A tyrosine sits among the methionines, prolines and glycines of a long loop in the target, a metal-binding protein from Pseudomonadota. That loop, several cysteines and some neighbouring helical segments make up the site considered here. The binder is a 69-residue miniprotein with two helices.

Target sequence: MKRLAPALAVTLAMFPAAQAVADAIQIEVRKTNGCGCCLSWMKHLEANGFAPTGEDMFGGSLVRFKLDNGVPQRMVSCHTALVDGYVIEGHVPASDIQRLLDERPDAVGLAVPGMPYGSPGMGPEDDREAYDVFLIRGDGSTEIFSSYSAAD

Starting binder sequence: GMTAAELRARAARLLRQLIRAGRRLNRVMDRIMAEGPTPESKRQFFEAWGVHDRVQSQFITTLEAMDAQ

Folding the sequences together gives this model.
């Protein structure tokens, strides 16, 4: 019988990844069934400290939801999310959502109107077009919250 | 202006167009997500987005007109 070499027990300090999960910010996403860009945006949020959940809305229900939640027509995008009393319309970067929650302005929420190519979840960032993130006020007026220049 | 019946008919037509435009947009985006972007898939994306955006804006306008009735 061959002698077994002594097993060297190298104690790696294994920090459990599970310790980070409890702090994730919950965000409810309303989308149409089969919206790949919505799912891609949700993955961007997951990578950046949020815990998104998706709910499919059918027919014109999502469009009505946007109107009922104070999204001006000119600000509409493909999905609408709710986070801590704020509305998030479209492909808003997670960093802007975090800034919104840090500052807590008296507002409806944030919007990225349309689906600018290269915004989070809308193709590669290094091929993005220029776009702005808007703050939506309670009276429906908007102002720039953040600006992103076009990629080269 | 348009009657209530005409607005309902327009909304129903626009809803069908919106569903079609959404499916087209989703197919292009699923391809981009699965295979990565190409010059062709980027062109198809902008084209599909343009159609979807126009129909959605018209649908919202029609819903607002119906609410004003």

All structures and binding outcomes here are computed predictions, with no measured affinities behind them. Each round makes one substitution in the template, meaning the best binder so far, and compares the variant with it.

## Round 1: binder Ser57

The predicted change in binding for alanine in place of Ser57 is essentially none. On the second helix, this serine has a backbone hydrogen bond with the target's Gln73, whereas alanine only grazes that residue. The bond seems to contribute little, and the template keeps serine.

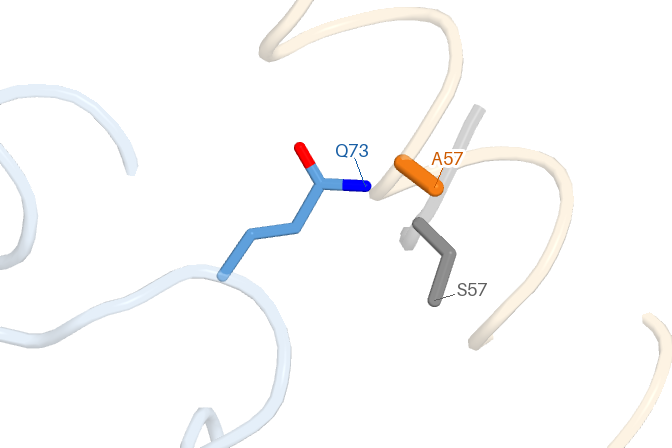
Alanine in place of Ser57 beside target Gln73, with the old side chain in gray, the new one in orange and the target's residues in blue. Only one of the repeated predictions is pictured each time, with dashes for its possible hydrogen bonds; the description keeps to bonds found in a majority of the models.

## Round 2: binder Phe45

With methionine in place of Phe45, predicted affinity for the target is about unchanged. The phenylalanine, on the second helix, rests against the target's Met115 and Met122. Methionine keeps Met122 and exchanges Met115 for Tyr117, so one hydrophobic arrangement apparently serves as well as the other. Phe45 stays.

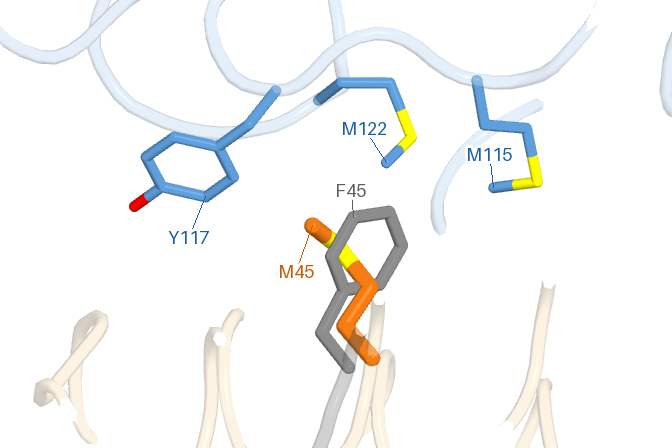
Methionine in place of Phe45, with target Met115, Tyr117 and Met122.

## Round 3: binder Gln56

With threonine in place of Gln56, the binder is expected to bind much as before. This second-helix glutamine only brushes the target's Lys66 and Val76, while the shorter, branched threonine settles against target Val63. The new contact brings no evident advantage, and glutamine is retained.

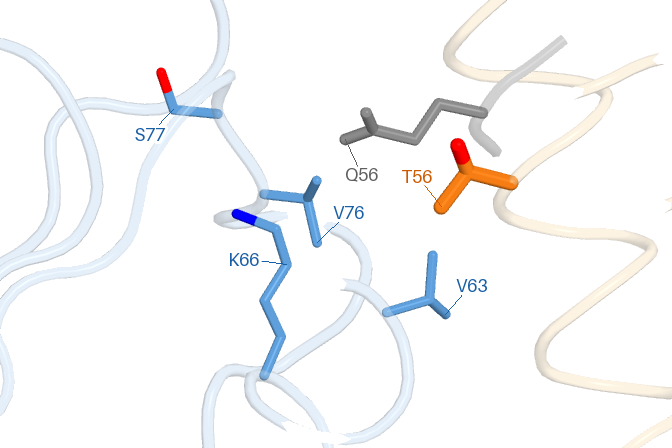
Threonine in place of Gln56, with target Val63, Lys66, Val76 and Ser77.

## Round 4: binder Lys42

For valine in place of Lys42, the predicted change in binding is a large decrease. This second-helix lysine has no lasting contact with the target in the current template, and the variant cannot be placed on the target reliably, so contacts do not explain the result. The template keeps lysine.

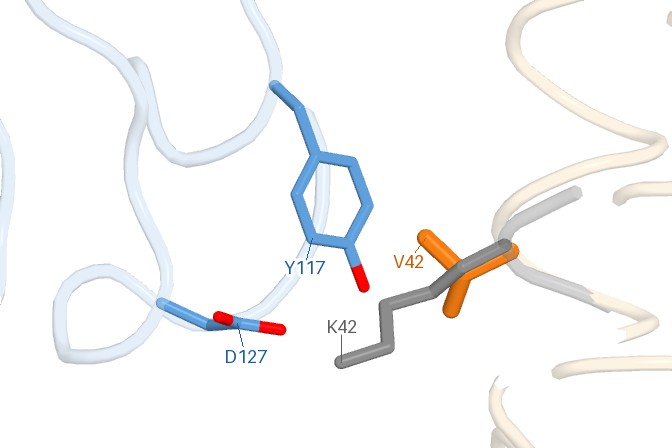
Valine in place of Lys42, with the variant laid onto the template's pose near target Tyr117 and Asp127.

## Round 5: binder Met29

With asparagine in place of Met29, predicted affinity is greatly improved. From the first helix, methionine lies against the target's Cys37 and Met122. Asparagine still touches Met122 and also hydrogen-bonds to the backbone of target Gly121 and Gly123. Glycine leaves its backbone accessible, which plausibly suits a short side chain ending in an amide.

One turn away, the binder's Asn26 now meets target Cys35 and hydrogen-bonds to the backbone of Gly36 and Cys37, although binder Trp49 loses touch with target Gly114. The smaller residue may let this part of the helix sit closer. Asn29 is carried forward in the new template.

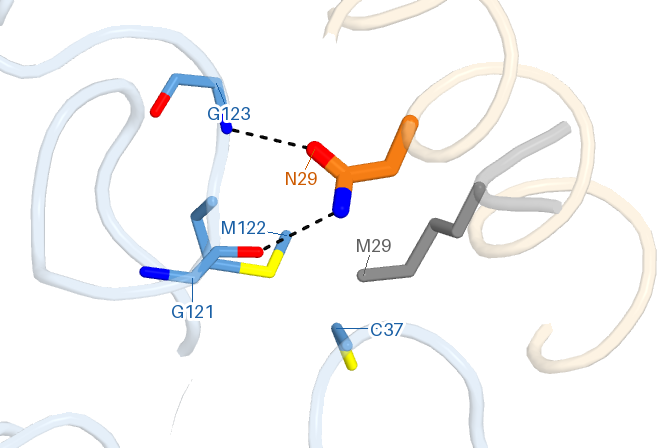
Asparagine in place of Met29, with target Cys37, Gly121, Met122 and Gly123.

## Round 6: binder His52

With tyrosine in place of His52, the binder is predicted to bind more tightly. Either ring reaches from the second helix to the target's Met115, but with tyrosine the binder's Trp49 regains its contact with target Gly114. A longer aromatic side chain with a polar tip may fit this spot better. Tyr52 joins Asn29 in the template.

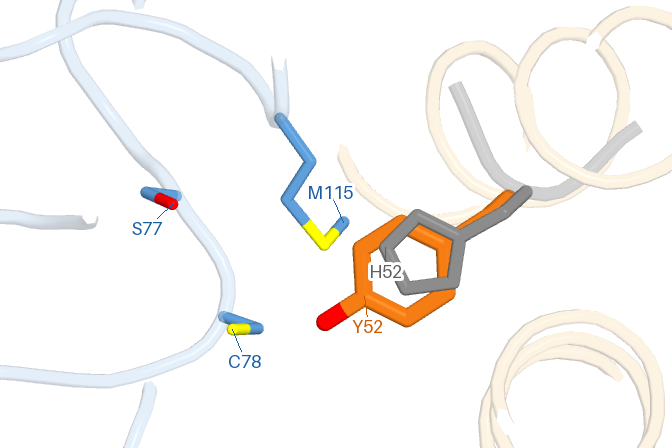
Tyrosine in place of His52, with target Ser77, Cys78 and Met115.

## Round 7: binder Phe46

The computed effect of aspartate in place of Phe46 is a large decrease in binding. This second-helix phenylalanine leans on the target's Tyr117, while the short, charged aspartate finds no stable partner. The losses spread: binder Asn26 and Gln56 lose their hydrogen bonds to the backbone of target Gly36 and Ser77 respectively, and binder Met33 leaves target Gly121. The ring may help seat the whole binder, and it stays.

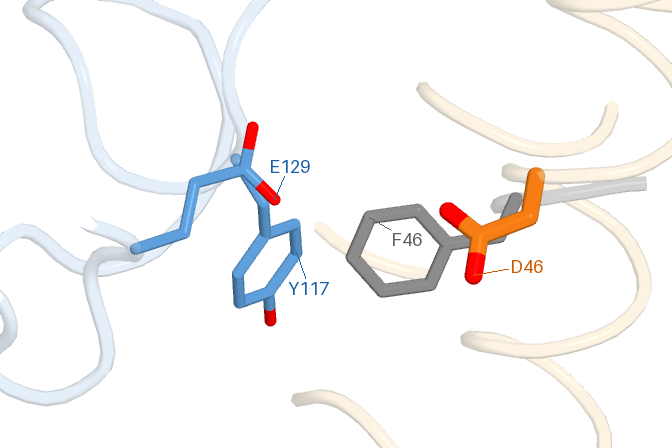
Aspartate in place of Phe46, with target Tyr117 and Glu129.

## Round 8: binder Tyr52

With alanine in place of Tyr52, modelled affinity is sharply reduced. A methyl group does not maintain the tyrosine's contact with target Met115. Binder Leu25 gains a contact with target Met122, and binder Trp49 a hydrogen bond to the Met115 backbone. Against that, the binder's Asn26, Met33 and Trp49 part from target Gly36, Gly121 and Gly114 respectively. The rearrangement apparently cannot make up for the missing side chain, and Tyr52 remains.

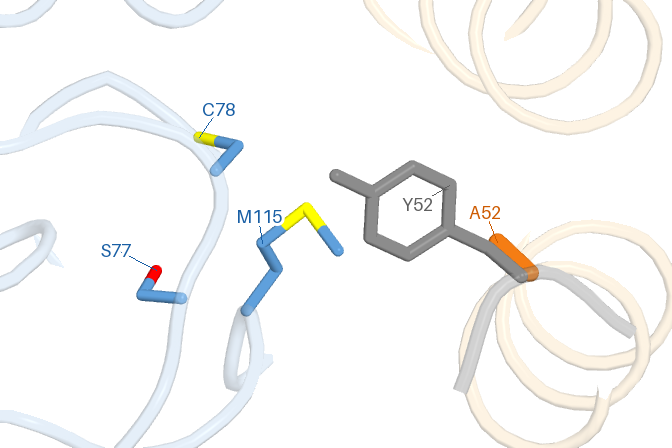
Alanine in place of Tyr52, with target Ser77, Cys78 and Met115.

## Round 9: binder Thr61

With tyrosine in place of Thr61, the binder is expected to hold about as well as before. Threonine, late in the second helix, hydrogen-bonds to the target's Gln73, and tyrosine makes no consistent contact. As in round 1, a bond to Gln73 looks dispensable, perhaps because water can replace it. The template is unchanged.

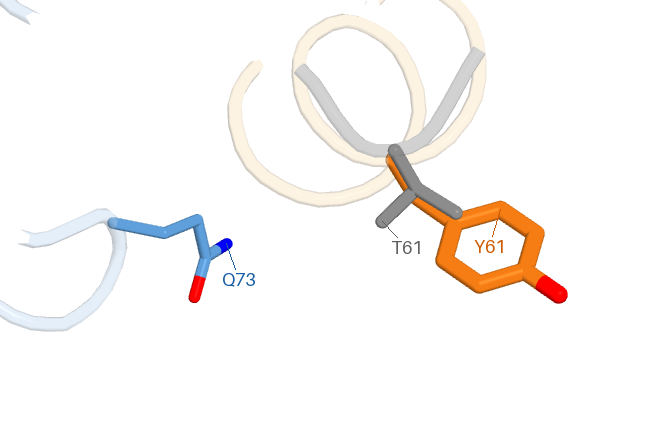
Tyrosine in place of Thr61, with target Gln73.

## Round 10: binder Tyr52

For phenylalanine in place of Tyr52, the predicted change is a steep fall in binding. The ring still lies against target Met115, but binder Gln56 loses its hydrogen bond to the backbone of target Ser77. Only the hydroxyl has been removed, so a ring alone is evidently insufficient. The hydroxyl may support the polar arrangement near Ser77, though that role is an inference. Tyrosine is kept.

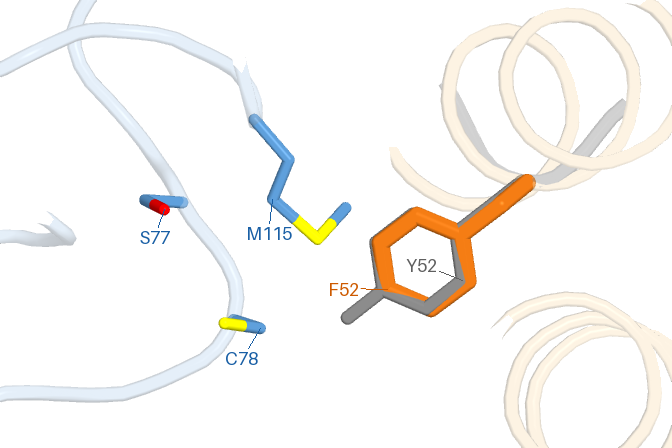
Phenylalanine in place of Tyr52, with target Ser77, Cys78 and Met115.

## Round 11: binder Phe46

With tryptophan in place of Phe46, predicted affinity is greatly reduced. Tryptophan keeps the contact with target Tyr117 and also reaches Glu129, yet the bond from binder Gln56 to target Ser77 disappears. The bulkier ring may shift the second helix, gaining locally at a cost further along. Phe46 stays.

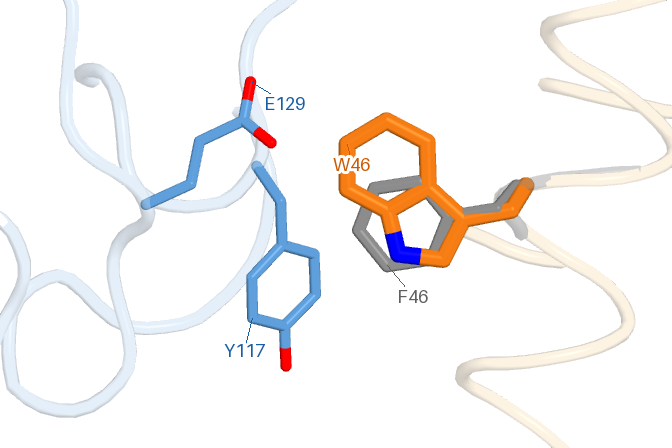
Tryptophan in place of Phe46, with target Tyr117 and Glu129.

## Round 12: binder Lys42

With tyrosine in place of Lys42, the binder is predicted to bind far more loosely. In this template, unlike that of round 4, lysine lies along the target's Tyr117 and forms a salt bridge with Asp127. Tyrosine preserves the packing but has no positive charge, which probably accounts for part of the drop. Binder Asn26 also loses its bond to target Gly36, and binder Met33 its contact with target Gly121. Lysine is retained.

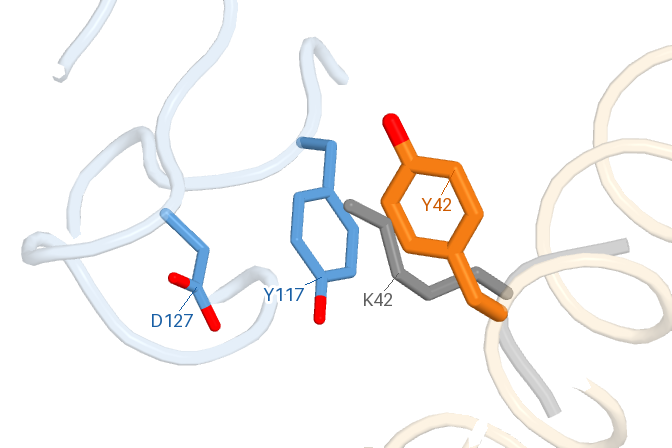
Tyrosine in place of Lys42, with target Tyr117 and Asp127.

## Round 13: binder Gln56

The modelled change in binding for alanine in place of Gln56 is a large decrease. Glutamine now rests on the target's Val76 and hydrogen-bonds to the Ser77 backbone, and alanine does neither. Binder Leu63 also comes away from target Arg64, while binder Leu25 picks up target Met122. Threonine's harmlessness in round 3 presumably reflects how little the glutamine does in the starting design: a position's importance can depend on the template. Gln56 remains.

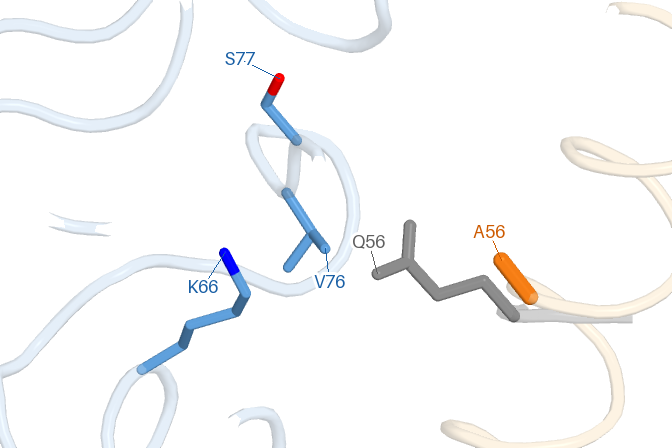
Alanine in place of Gln56, with target Lys66, Val76 and Ser77.

## Round 14: binder Ile32

With methionine in place of Ile32, computed affinity is much reduced. Both side chains reach the target's Tyr117 from the first helix, but the variant lacks the bond from binder Asn26 to the backbone of target Gly36. The stiffer, branched isoleucine may position the helix better, although the contacts only partly explain so large an effect. Isoleucine stays.

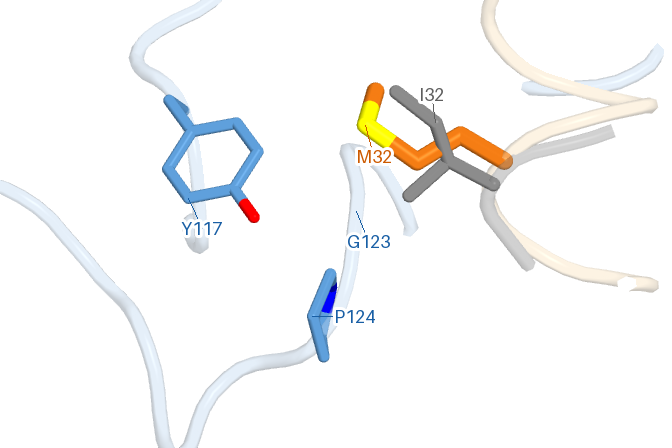
Methionine in place of Ile32, with target Tyr117, Gly123 and Pro124.

## Round 15: binder Ile32

With valine in place of Ile32, the binder is expected to bind more loosely. Valine keeps the branching but is one carbon smaller, and where isoleucine sits against target Tyr117, it only skims Tyr117, Gly123 and Pro124. Taken with round 14, this suggests that both reach and shape matter. The template keeps Ile32.

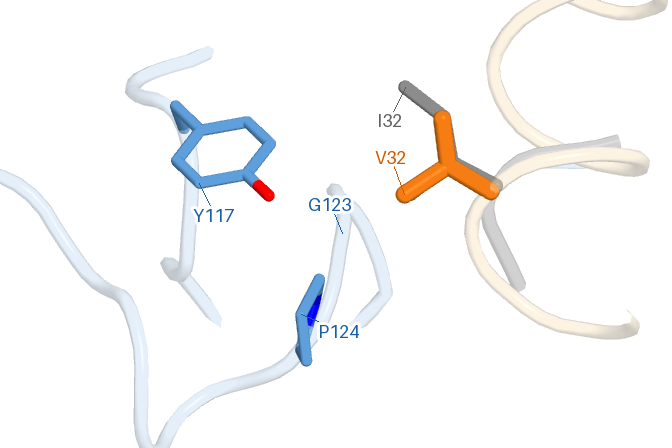
Valine in place of Ile32, with target Tyr117, Gly123 and Pro124.

## Round 16: binder Leu63

For lysine in place of Leu63, the predicted change in binding is a decrease. Near the end of the second helix, leucine nestles against Val63 and Arg64 on a target helix, whereas lysine makes only glancing contact with target Gly60. Binder Glu64 gains a contact with target Leu67, but binder Asn26 and Gln56 lose target Gly36 and Val76 respectively. A positive charge is probably ill suited to a nonpolar patch beside an arginine. Leucine is kept.

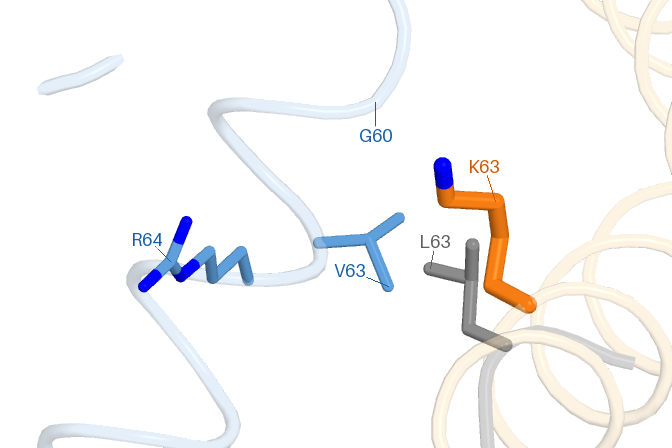
Lysine in place of Leu63, with target Gly60, Val63 and Arg64.

## Round 17: binder Phe46

With leucine in place of Phe46, predicted affinity is strongly reduced. Leucine is hydrophobic but fails to hold the contact with target Tyr117. Binder Asn26 loses its bonds to the backbone of target Gly36 and Cys37, and binder Met33 leaves target Gly121. Alongside aspartate and tryptophan, this points to a need for an aromatic ring of phenylalanine's size. Phe46 remains.

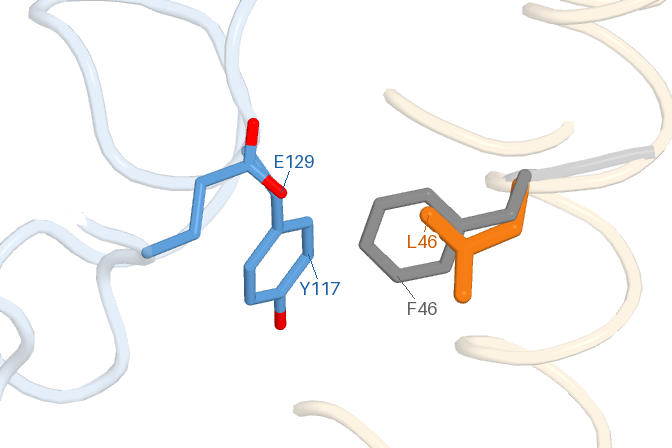
Leucine in place of Phe46, with target Tyr117 and Glu129.

## Round 18: binder Trp49

With arginine in place of Trp49, the binder is predicted to bind more tightly. Tryptophan, on the second helix, covers the target's Gly114 and Met115. Arginine still lies against Met115, while adding a hydrogen bond to its backbone and a salt bridge with target Glu129. Its hydrocarbon stem and charged tip seem to suit a spot where nonpolar and acidic surfaces meet. Arg49 enters the template.

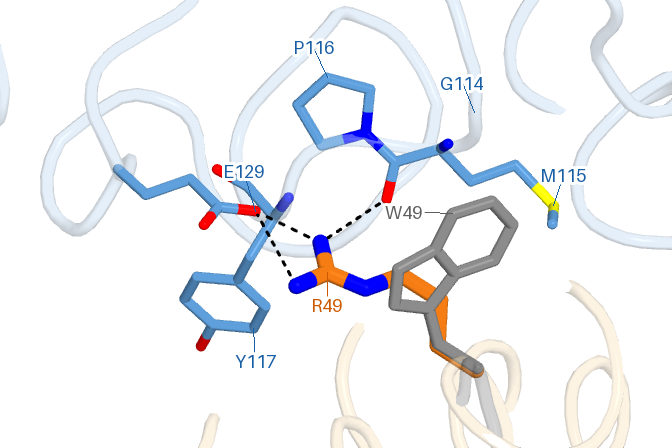
Arginine in place of Trp49, with target Gly114, Met115, Pro116, Tyr117 and Glu129.

## Round 19: binder Arg49

The computed change in binding for tyrosine in place of Arg49 is a decrease. Tyrosine rests on target Gly114 and Met115, much as tryptophan does, and gives up the backbone hydrogen bond and the salt bridge to target Glu129. This supports the idea that arginine's advantage lies in its polar interactions. Arginine stays.

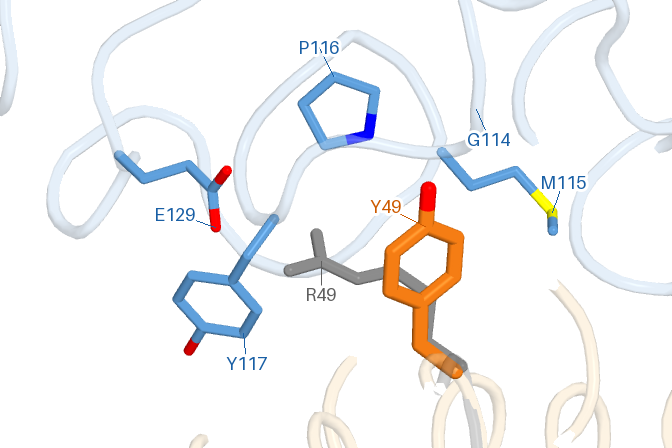
Tyrosine in place of Arg49, with target Gly114, Met115, Pro116, Tyr117 and Glu129.

## What the target asks of a binder

The best design of the series carries asparagine in place of Met29, arginine in place of Trp49 and tyrosine in place of His52. It is predicted to bind far better than the starting design, and its interface is modelled with confidence.

Final binder sequence: GMTAAELRARAARLLRQLIRAGRRLNRVNDRIMAEGPTPESKRQFFEARGVYDRVQSQFITTLEAMDAQ

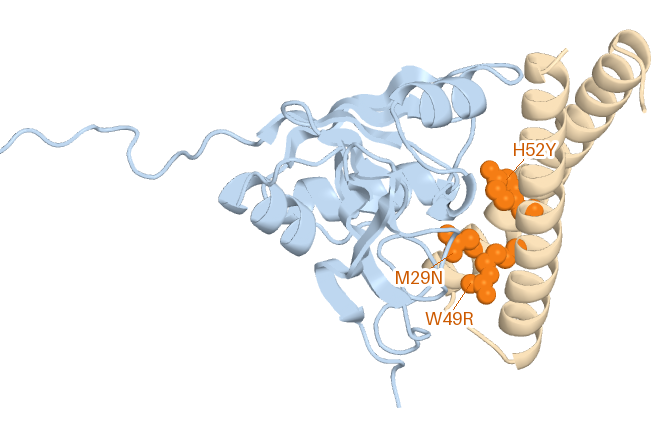
The whole final complex, with the target in pale blue, the binder in pale orange and the side chains that differ from the start as orange spheres.

The predictions favor amide side chains where the target offers loop backbone: binder Asn29 at target Gly121 and Gly123, and binder Gln56 at target Ser77. Binder Asn26 does the same at target Gly36 and Cys37. It is never substituted, but many variants predicted to be weaker lose its bond to Gly36.

Around the target's Tyr117 and Met115, they favor closely fitted binder side chains: isoleucine at 32, phenylalanine at 46 and tyrosine, hydroxyl included, at 52. Long, positively charged side chains suit binder positions 42 and 49, where lysine and arginine lie against this same loop and pair with target Asp127 and Glu129 respectively. At binder position 63, nonpolar leucine is preferred to lysine against the target helix.

Binder positions 45, 57 and 61 tolerate the one substitution tried at each. Elsewhere, the predictions argue against removing the charges at 42 and 49, trimming 52 or 56 to alanine, or assuming that a similar side chain will do at 32, 46 or 52, where even a variant that keeps its local contact can cost a hydrogen bond elsewhere in the interface.